The starting design is a 94-residue minibinder set against an aminotransferase class I/II large domain-containing protein from a marine sediment metagenome.

Target: MNNYLKDVGTDGLIKKRDKVKALLKARYEKINAELRKIKNSDISVDPNAGGFFVFVNLNPKKFRANDFADHLLKKYKVGVIPIEKPKDNINGIRIAYCSIDLTQITEFVNRIKLALVDY

Starting binder: PNAIALDLDFEGKEYYGFPFDENGDVDTEKGNKVAKELAEEAKEAFKTSKSEEEFAKKMREIIKRLNKKYGVDVAAFFKSEEEFIDILLFMLQQ

Modelled complex:
């Protein structure tokens, strides 16, 4: 994996990687928990998103992912990546939590809640 | 779409401090250009760097140039430029 960085001391590299991993884990746990608290039958947090993001499925009968992402950006200044693939039954938003500080996660999720209501 | 995330392992970039136009609106076109250029240059820096320090040095120069070119702060929503570079490196290593 890290074959390109052979000049970094093992102890130094391990400490930096562990620091970033802990930071991202804390952000993931908080955003995942707060998203799952949203009481809305038209959304669901995808348990298998993996990687550096979470994915929120949106009921395609009520939300078009591209339009919802635009609404969220324009009115609430929240940036997410819409994924709308009708052939694969995929309609949702990808949230890259690596750019959301722990102190901003509650407000981030609150803006999503508001956008779901006034869409 | 919101192409504010870098392709590959930098896919999670969110602009809370998006560059605004003269009317105070979000400049989505500039944001997309910045994100695309940053992603491309970061991937190249990762491929060509032989050490963490070399990568960080290249990234500081890339960030400085893009910030000047577009009048933005690409690391604005991170606690620091160092944190941004550290997270980017971690993502590229996965």
């Amino acid at each position: 994996m890290n074959n390109y960085l052979k000049d970094v001391g093992t102890d130094g590299l391990i400490k930096k990687r562990d620091k970033v991993k802990a930071l991202l884990k804390a952000r993931y746990e908080k955003i995942n928990a707060e998203l799952r608290k949203i009481k809305n039958s038209d959304i669901s947090v995808d348990p298998n998103a993996g990687g550096f993001f979470v994915f929120v499925n949106l009921n395609p009968k009520k939300f078009r992912a591209n339009d919802f992402a635009d609404h969220l950006l324009k009115k609430y200044k929240v940036g997410v990546i819409p994924i709308e693939k009708p052939k694969d039954n995929i309609n949702g938003i990808r949230i890259a939590y690596c750019s959301i500080d722990l102190t901003q996660i509650t407000e981030f999720v609150n803006r999503i809640k508001l956008a779901l209501v006034d869409y | 779409p919101n192409a504010i995330a870098l392709d590959l392992d930098f896919e999670g970039k969110e602009y809370y401090g998006f560059p605004f136009d003269e009317n105070g609106d979000v400049d989505t076109e500039k944001g997309n250009k910045v994100a695309k250029e940053l992603a491309e240059e970061a991937k190249e820096a990762f491929k060509t760097s032989k050490s963490e320090e070399e990568f960080a040095k290249k990234m500081r120069e890339i960030i400085k140039r893009l910030n000047k070119k577009y009048g933005v702060d690409v690391a604005a929503f991170f606690k620091s430029e160092e944190e941004f570079i550290d997270i980017l490196l971690f993502m590229l290593q996965q």

The binder's third helix lies along the target helix running through Lys16 to Arg27. Binder Phe90 nestles among target Arg17, Val20, Lys21, Leu24 and Phe52, with Met91 against target Phe52 and Cys98. Binder Glu52 and Asp86 form salt bridges with target Lys16, and Glu83 with target Arg27. On the binder's strands, Ala5 meets target Ile81 and Phe18 meets target Leu73. All structures and outcomes here come from prediction, not from the bench. Each mutant is compared with the baseline, the best design so far.

We begin with glutamate 14 to phenylalanine and aspartate 86 to tyrosine. Glu14 has no steady contact, while Asp86 pairs with target Lys16. The mutant is predicted to weaken binding, and it has no reliable placement. Losing the charge pair is a plausible cause, though the mutations cannot be separated here.

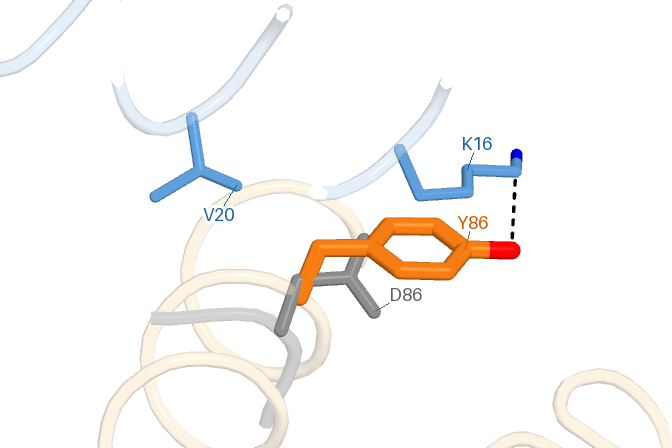
Aspartate 86 to tyrosine near target Lys16 and Val20, with the old side chain gray, the new one orange and target residues blue. Each close-up shows one of several predicted models, with close polar atoms joined by dashes; the discussion ignores those that don't recur across predictions.

The next mutant takes glutamate 14 to serine, phenylalanine 46 to leucine and phenylalanine 77 to alanine. Of these, only Phe77 reaches the target, grazing Ser99. This variant probably binds about equally. The new side chains only brush the target, and in a shifted pose binder Asp9 gains target Arg94 while Glu83 leaves target Leu23, perhaps an even trade.

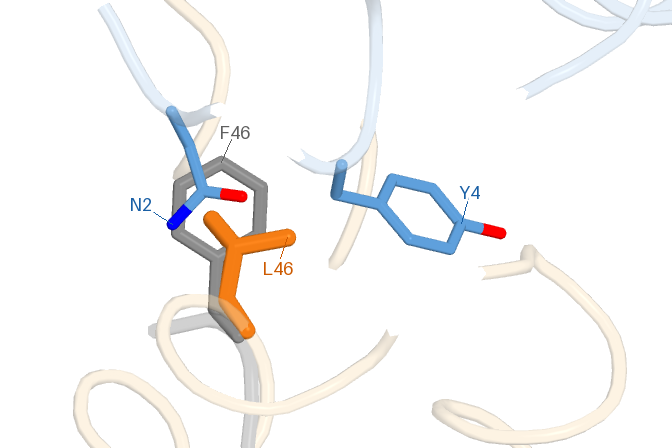
Phenylalanine 46 to leucine, with target Asn2 and Tyr4.

Now consider phenylalanine 18 to tyrosine, aspartate 86 to glutamate and isoleucine 87 to methionine. Phe18 rests on target Leu73, Asp86 pairs with target Lys16, and Ile87 skims target Val20, Leu23, Arg27 and Cys98. Binding is probably looser, with no convincing pose. Keeping the charge at 86 is not enough in this combination, but any of the three could be responsible.

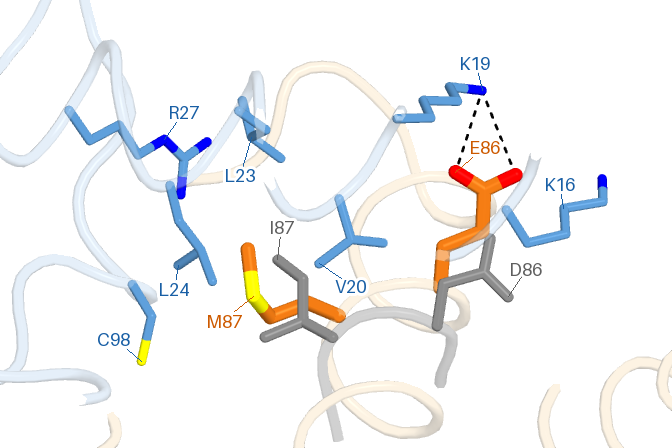
Isoleucine 87 to methionine and aspartate 86 to glutamate, facing target Lys16, Val20, Leu23 and Arg27.

Glutamate 52 to lysine reverses the charge of another partner of target Lys16. Predicted binding gets worse, and the model cannot settle on a complex. Repulsion between the lysines is a likely reason.

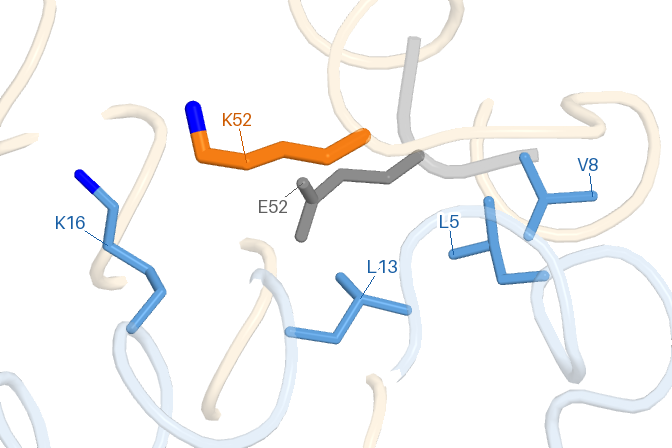
Glutamate 52 to lysine, near target Leu13 and Lys16.

Then come glutamate 14 to arginine, glutamate 52 to phenylalanine and isoleucine 87 to leucine, changing a free side chain, a partner of target Lys16 and a light contact around target Val20. The set is predicted to reduce affinity, again without a trustworthy pose. A bulky ring may fit poorly at 52, though that mutation is not isolated.

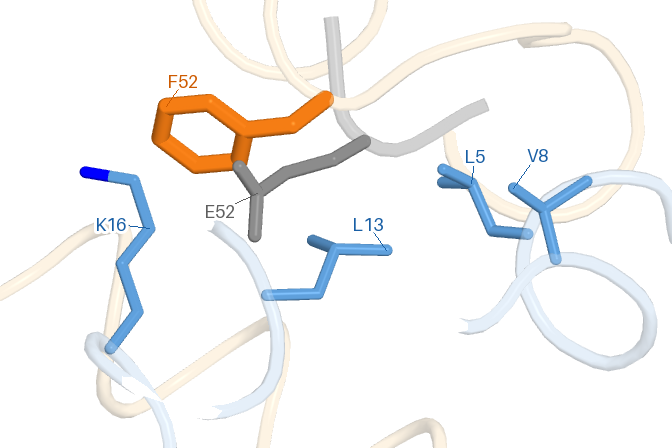
Glutamate 52 to phenylalanine, with target Leu5, Val8, Leu13 and Lys16.

Asparagine 2 to glutamate and glutamine 94 to glutamate alter the binder's ends, where Asn2 is free and Gln94 lies on target Phe52. The mutant is likely on par with the baseline. As the pose shifts, the Glu2 backbone hydrogen-bonds to target Arg111 and binder Ile4 engages target Lys77, Phe108 and Arg111. Glu94 only grazes target Arg17, so gains at one end may offset a loss at the other.

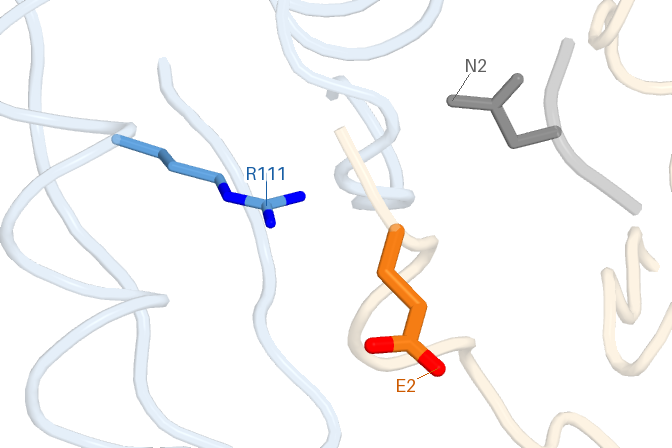
Asparagine 2 to glutamate near target Arg111, with the old binder overlaid on the new pose.

Lysine 13 to arginine changes a strand residue with no regular partner. It is predicted to leave binding unchanged. The binder moves, putting Arg13 near the like charge of target Arg94 while binder Lys79 pairs with target Asp101, and these effects may cancel.

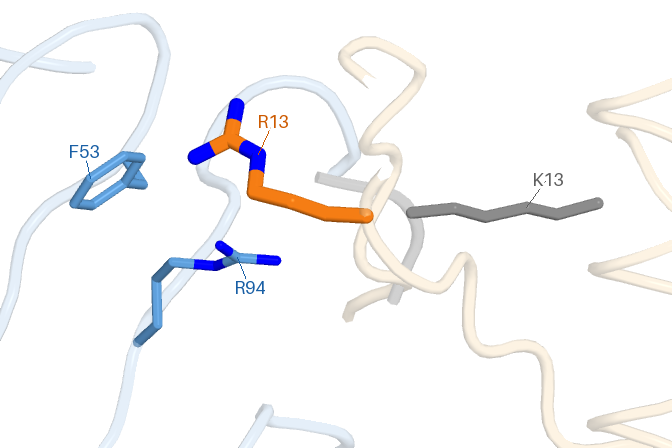
Lysine 13 to arginine beside target Phe53 and Arg94, with the old binder superimposed on the new pose.

Glutamate 11 to methionine falls in a loop clear of the target. This variant probably binds about as well, and Met11 stays clear too. The pose shifts, binder Lys79 pairs with target Asp101, and Glu83 leaves target Leu23. Binder Glu52 also loses its salt bridge to target Lys16, which suggests that bridge is dispensable.

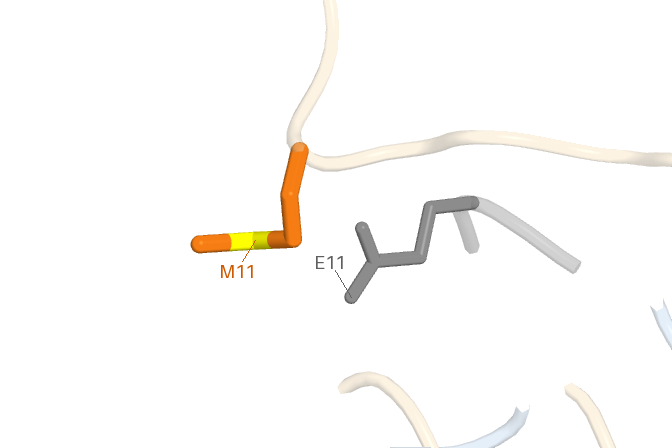
Glutamate 11 to methionine, with the old binder overlaid on the new pose and no target residue close enough to draw.

Aspartate 86 to tyrosine returns on its own, replacing the carboxylate paired with target Lys16. Binding is probably looser, and no dependable pose emerges. This mutation alone could therefore account for the first mutant's result. The site seems to prefer a small acid to a large neutral ring.

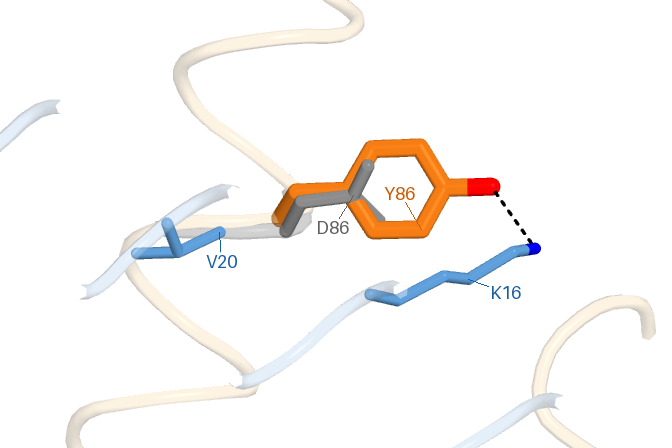
Aspartate 86 to tyrosine, with target Lys16 and Val20.

With phenylalanine 18 to isoleucine, which removes the ring on target Leu73, predicted binding stays where it was. The pose shifts and Ile18 makes no lasting contact, so the ring apparently contributes little in this baseline.

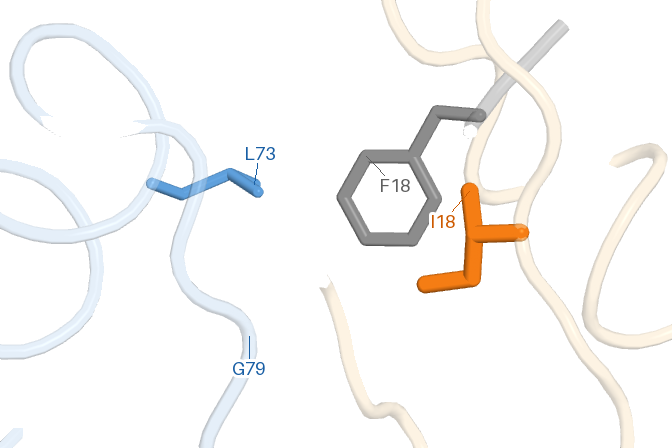
Phenylalanine 18 to isoleucine, near target Leu73 and Gly79.

Asparagine 2 to glutamine and phenylalanine 77 to tyrosine change a free residue and one that brushes target Ser99. The pair is predicted to be neutral for affinity. Tyr77 keeps that light touch, the Gln2 backbone bonds to target Arg111, and binder Glu83 slips off target Leu23 as the pose moves. Both mutated positions look tolerant.

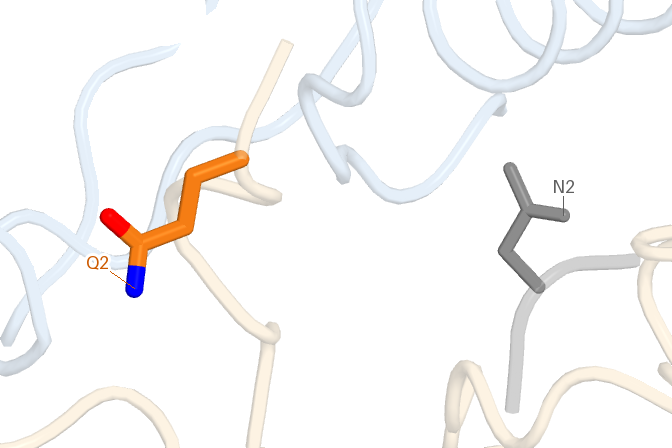
Asparagine 2 to glutamine, with the old binder laid over the new pose and no target residue in drawing range.

Next are alanine 5 to arginine, glutamate 52 to alanine and phenylalanine 90 to tyrosine. Ala5 sits on target Ile81, Glu52 pairs with target Lys16, and Phe90 occupies the site around target Val20 and Phe52. This is likely a far better binder, and it becomes the baseline. In a shifted pose, Arg5 hydrogen-bonds to target Ser99 and the Gly79 backbone and lies against target Phe108, while binder Asp9 reaches target Phe53. Ala52 still touches target Lys16, and Tyr90 keeps the old ring's neighbours. Arginine's long stem and polar tip seem suited to this mixed surface, but no mutation can take the credit alone.

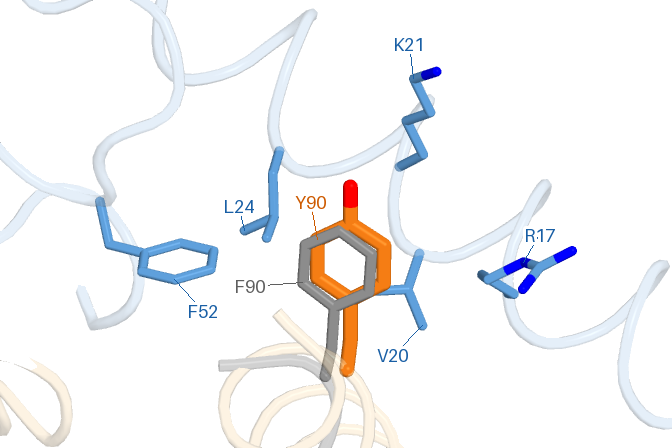
Phenylalanine 90 to tyrosine among target Arg17, Val20, Lys21, Leu24 and Phe52.

Glycine 12 to asparagine and lysine 13 to glycine involve residues with no steady hold on the target. Together they are predicted to strengthen binding, and both are carried forward. Neither new residue engages the target, so contacts do not explain the gain. Asn-Gly often favors a tight turn, which may steady the strands.

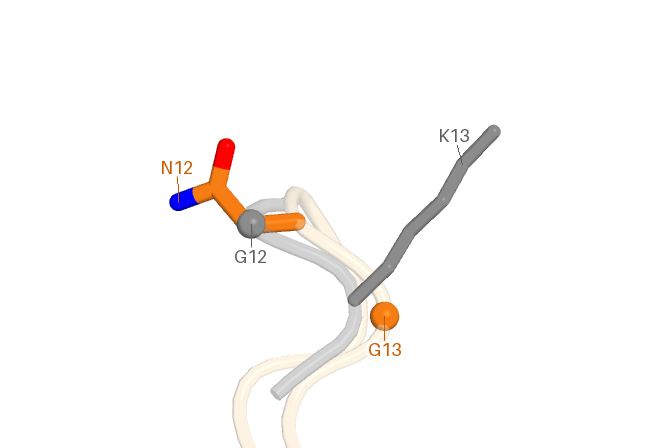
Glycine 12 to asparagine and lysine 13 to glycine, with no target residue near enough to show.

We then take leucine 8 to tyrosine, phenylalanine 78 to tyrosine and glutamate 83 to phenylalanine. Leu8 grazes target Phe53, and Phe78 covers target Cys98 and Ser99. Glu83 lies on target Leu23 and pairs with target Arg27, though close to the like charge of target Asp101. The variant probably binds far worse and has no credible placement. Crowding and the lost salt bridge are both candidates.

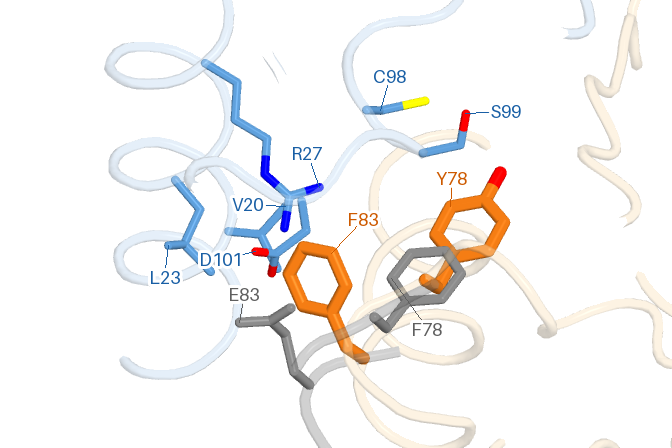
Glutamate 83 to phenylalanine and phenylalanine 78 to tyrosine, with target Leu23, Arg27, Cys98, Ser99 and Asp101.

Another mutant combines leucine 6 to alanine, tyrosine 16 to phenylalanine and phenylalanine 18 to methionine. The Leu6 backbone bonds to target Ser99, Tyr16 rests on target Ile81, and Phe18 now spans target Gly79, Val80 and Ile81. Binding is probably looser. Ala6 settles against target Ile95, Ala96, Ile100 and Phe108, and the first strand finds new backbone hydrogen bonds. However, Phe16 and Met18 disengage, binder Arg5 leaves target Phe108, and Asp7 loses target Arg94 and Ala96. Those losses seem to outweigh the gains.

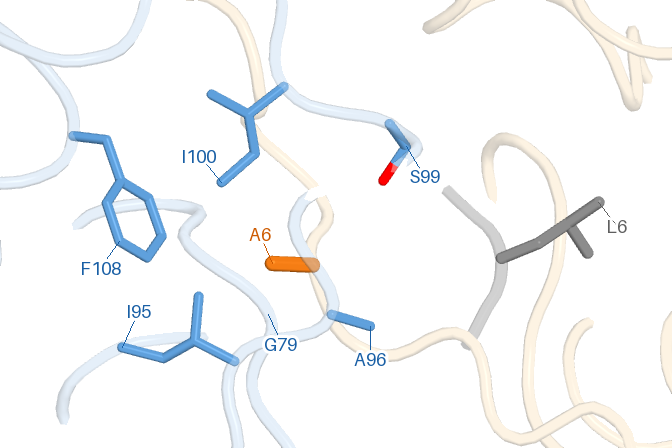
Leucine 6 to alanine among target Gly79, Ala96, Ser99 and Phe108, with the old binder overlaid on the new pose.

For proline 19 to alanine, at a second-strand position with no steady target contact, predicted binding gets better, and the mutant becomes the baseline. Ala19 makes no lasting contact either, but binder Asp7 gains target Ile81, Phe20 meets target Leu73, and Asp25 pairs with target Lys77. Removing proline's backbone constraint may let the sheet settle closer.

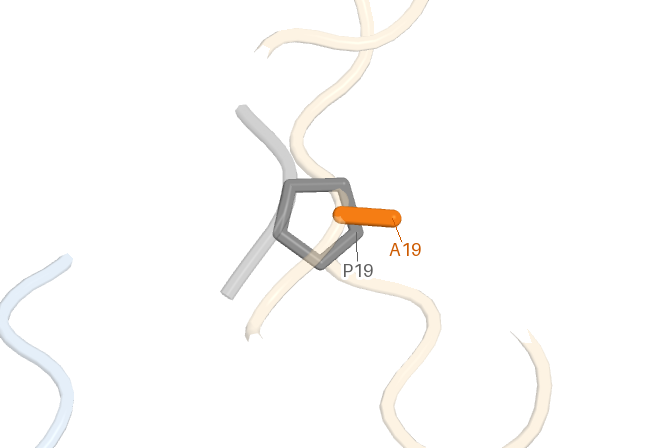
Proline 19 to alanine, with no target residue close enough to draw.

Glycine 24 to aspartate and lysine 47 to glutamate change a residue whose backbone bonds to target Lys77 and one that skims target Met1 and Asn2. The pair is predicted to be neutral for affinity. Asp24 keeps the bond and leans on that lysine, while Glu47 touches as lightly as before. Neither acid forms a salt bridge, which may be why little changes.

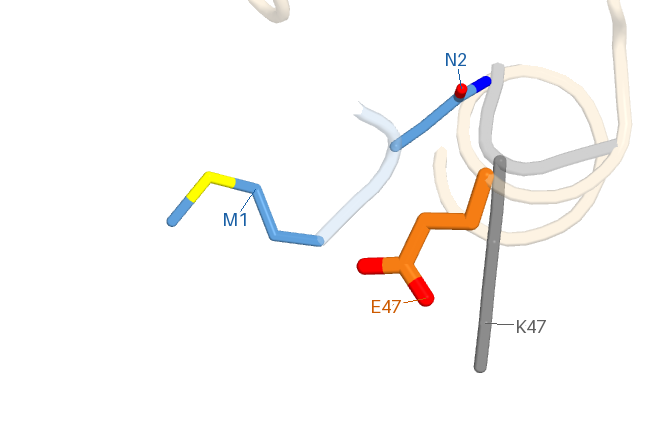
Lysine 47 to glutamate, beside target Met1 and Asn2.

Tyrosine 16 to aspartate and isoleucine 87 to glutamate replace a ring on target Ile81 and a light contact with target Val20, Leu23, Leu24, Arg27 and Cys98. This is likely a far poorer binder. Asp16 still touches target Ile81, and Glu87 gains a salt bridge to target Arg27. Placing charges against largely greasy surfaces probably costs more than the bridge repays, though either mutation could dominate.

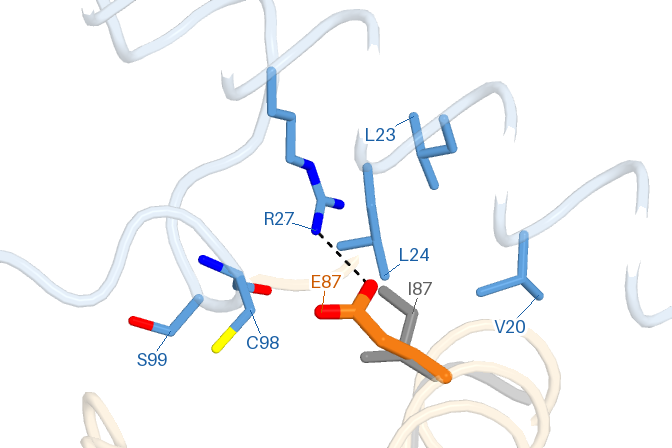
Isoleucine 87 to glutamate, with target Val20, Leu23, Leu24, Arg27 and Cys98.

The best design is thus the proline 19 to alanine mutant, which also carries Arg5, Asn12, Gly13, Ala52 and Tyr90. It is predicted to bind far better than the start, with a confidently modelled interface.

Final binder: PNAIRLDLDFENGEYYGFAFDENGDVDTEKGNKVAKELAEEAKEAFKTSKSAEEFAKKMREIIKRLNKKYGVDVAAFFKSEEEFIDILLYMLQQ

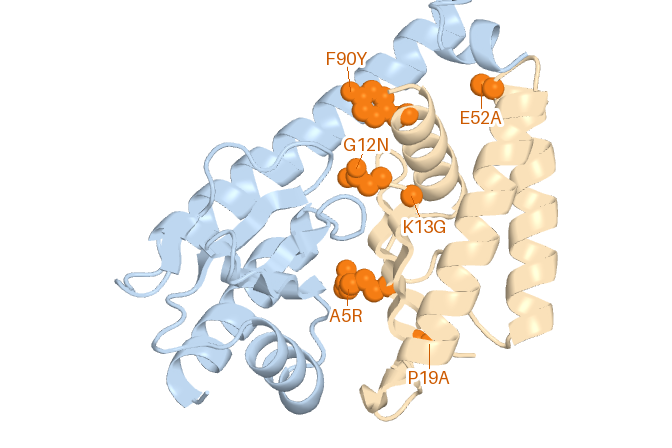
The final complex, with the target pale blue, the binder pale orange and side chains that differ from the start as orange spheres.

The predictions favor a binder that grips with both helix and sheet. On the helical side, that means an aromatic at 90 among target Val20, Leu24 and Phe52, with hydrophobic Met91 and Phe78 around target Cys98. Acids flank this core, Asp86 for target Lys16 and Glu83 for target Arg27. Position 52 can be small and neutral.

On the sheet, the favored design has Arg5 reaching target Ser99 and Phe108, acids at 7, 9 and 14 for target Arg94, and Asp25 for target Lys77. Aromatics at 16, 18 and 20 cover the patch around target Leu73 and Ile81, apparently helped by the Asn-Gly turn and alanine at 19.

The models argue most directly against lysine at 52 and tyrosine at 86. Less certainly, since these came in combinations, they disfavor acids at 16 and 87 and added bulk across 8, 78 and 83.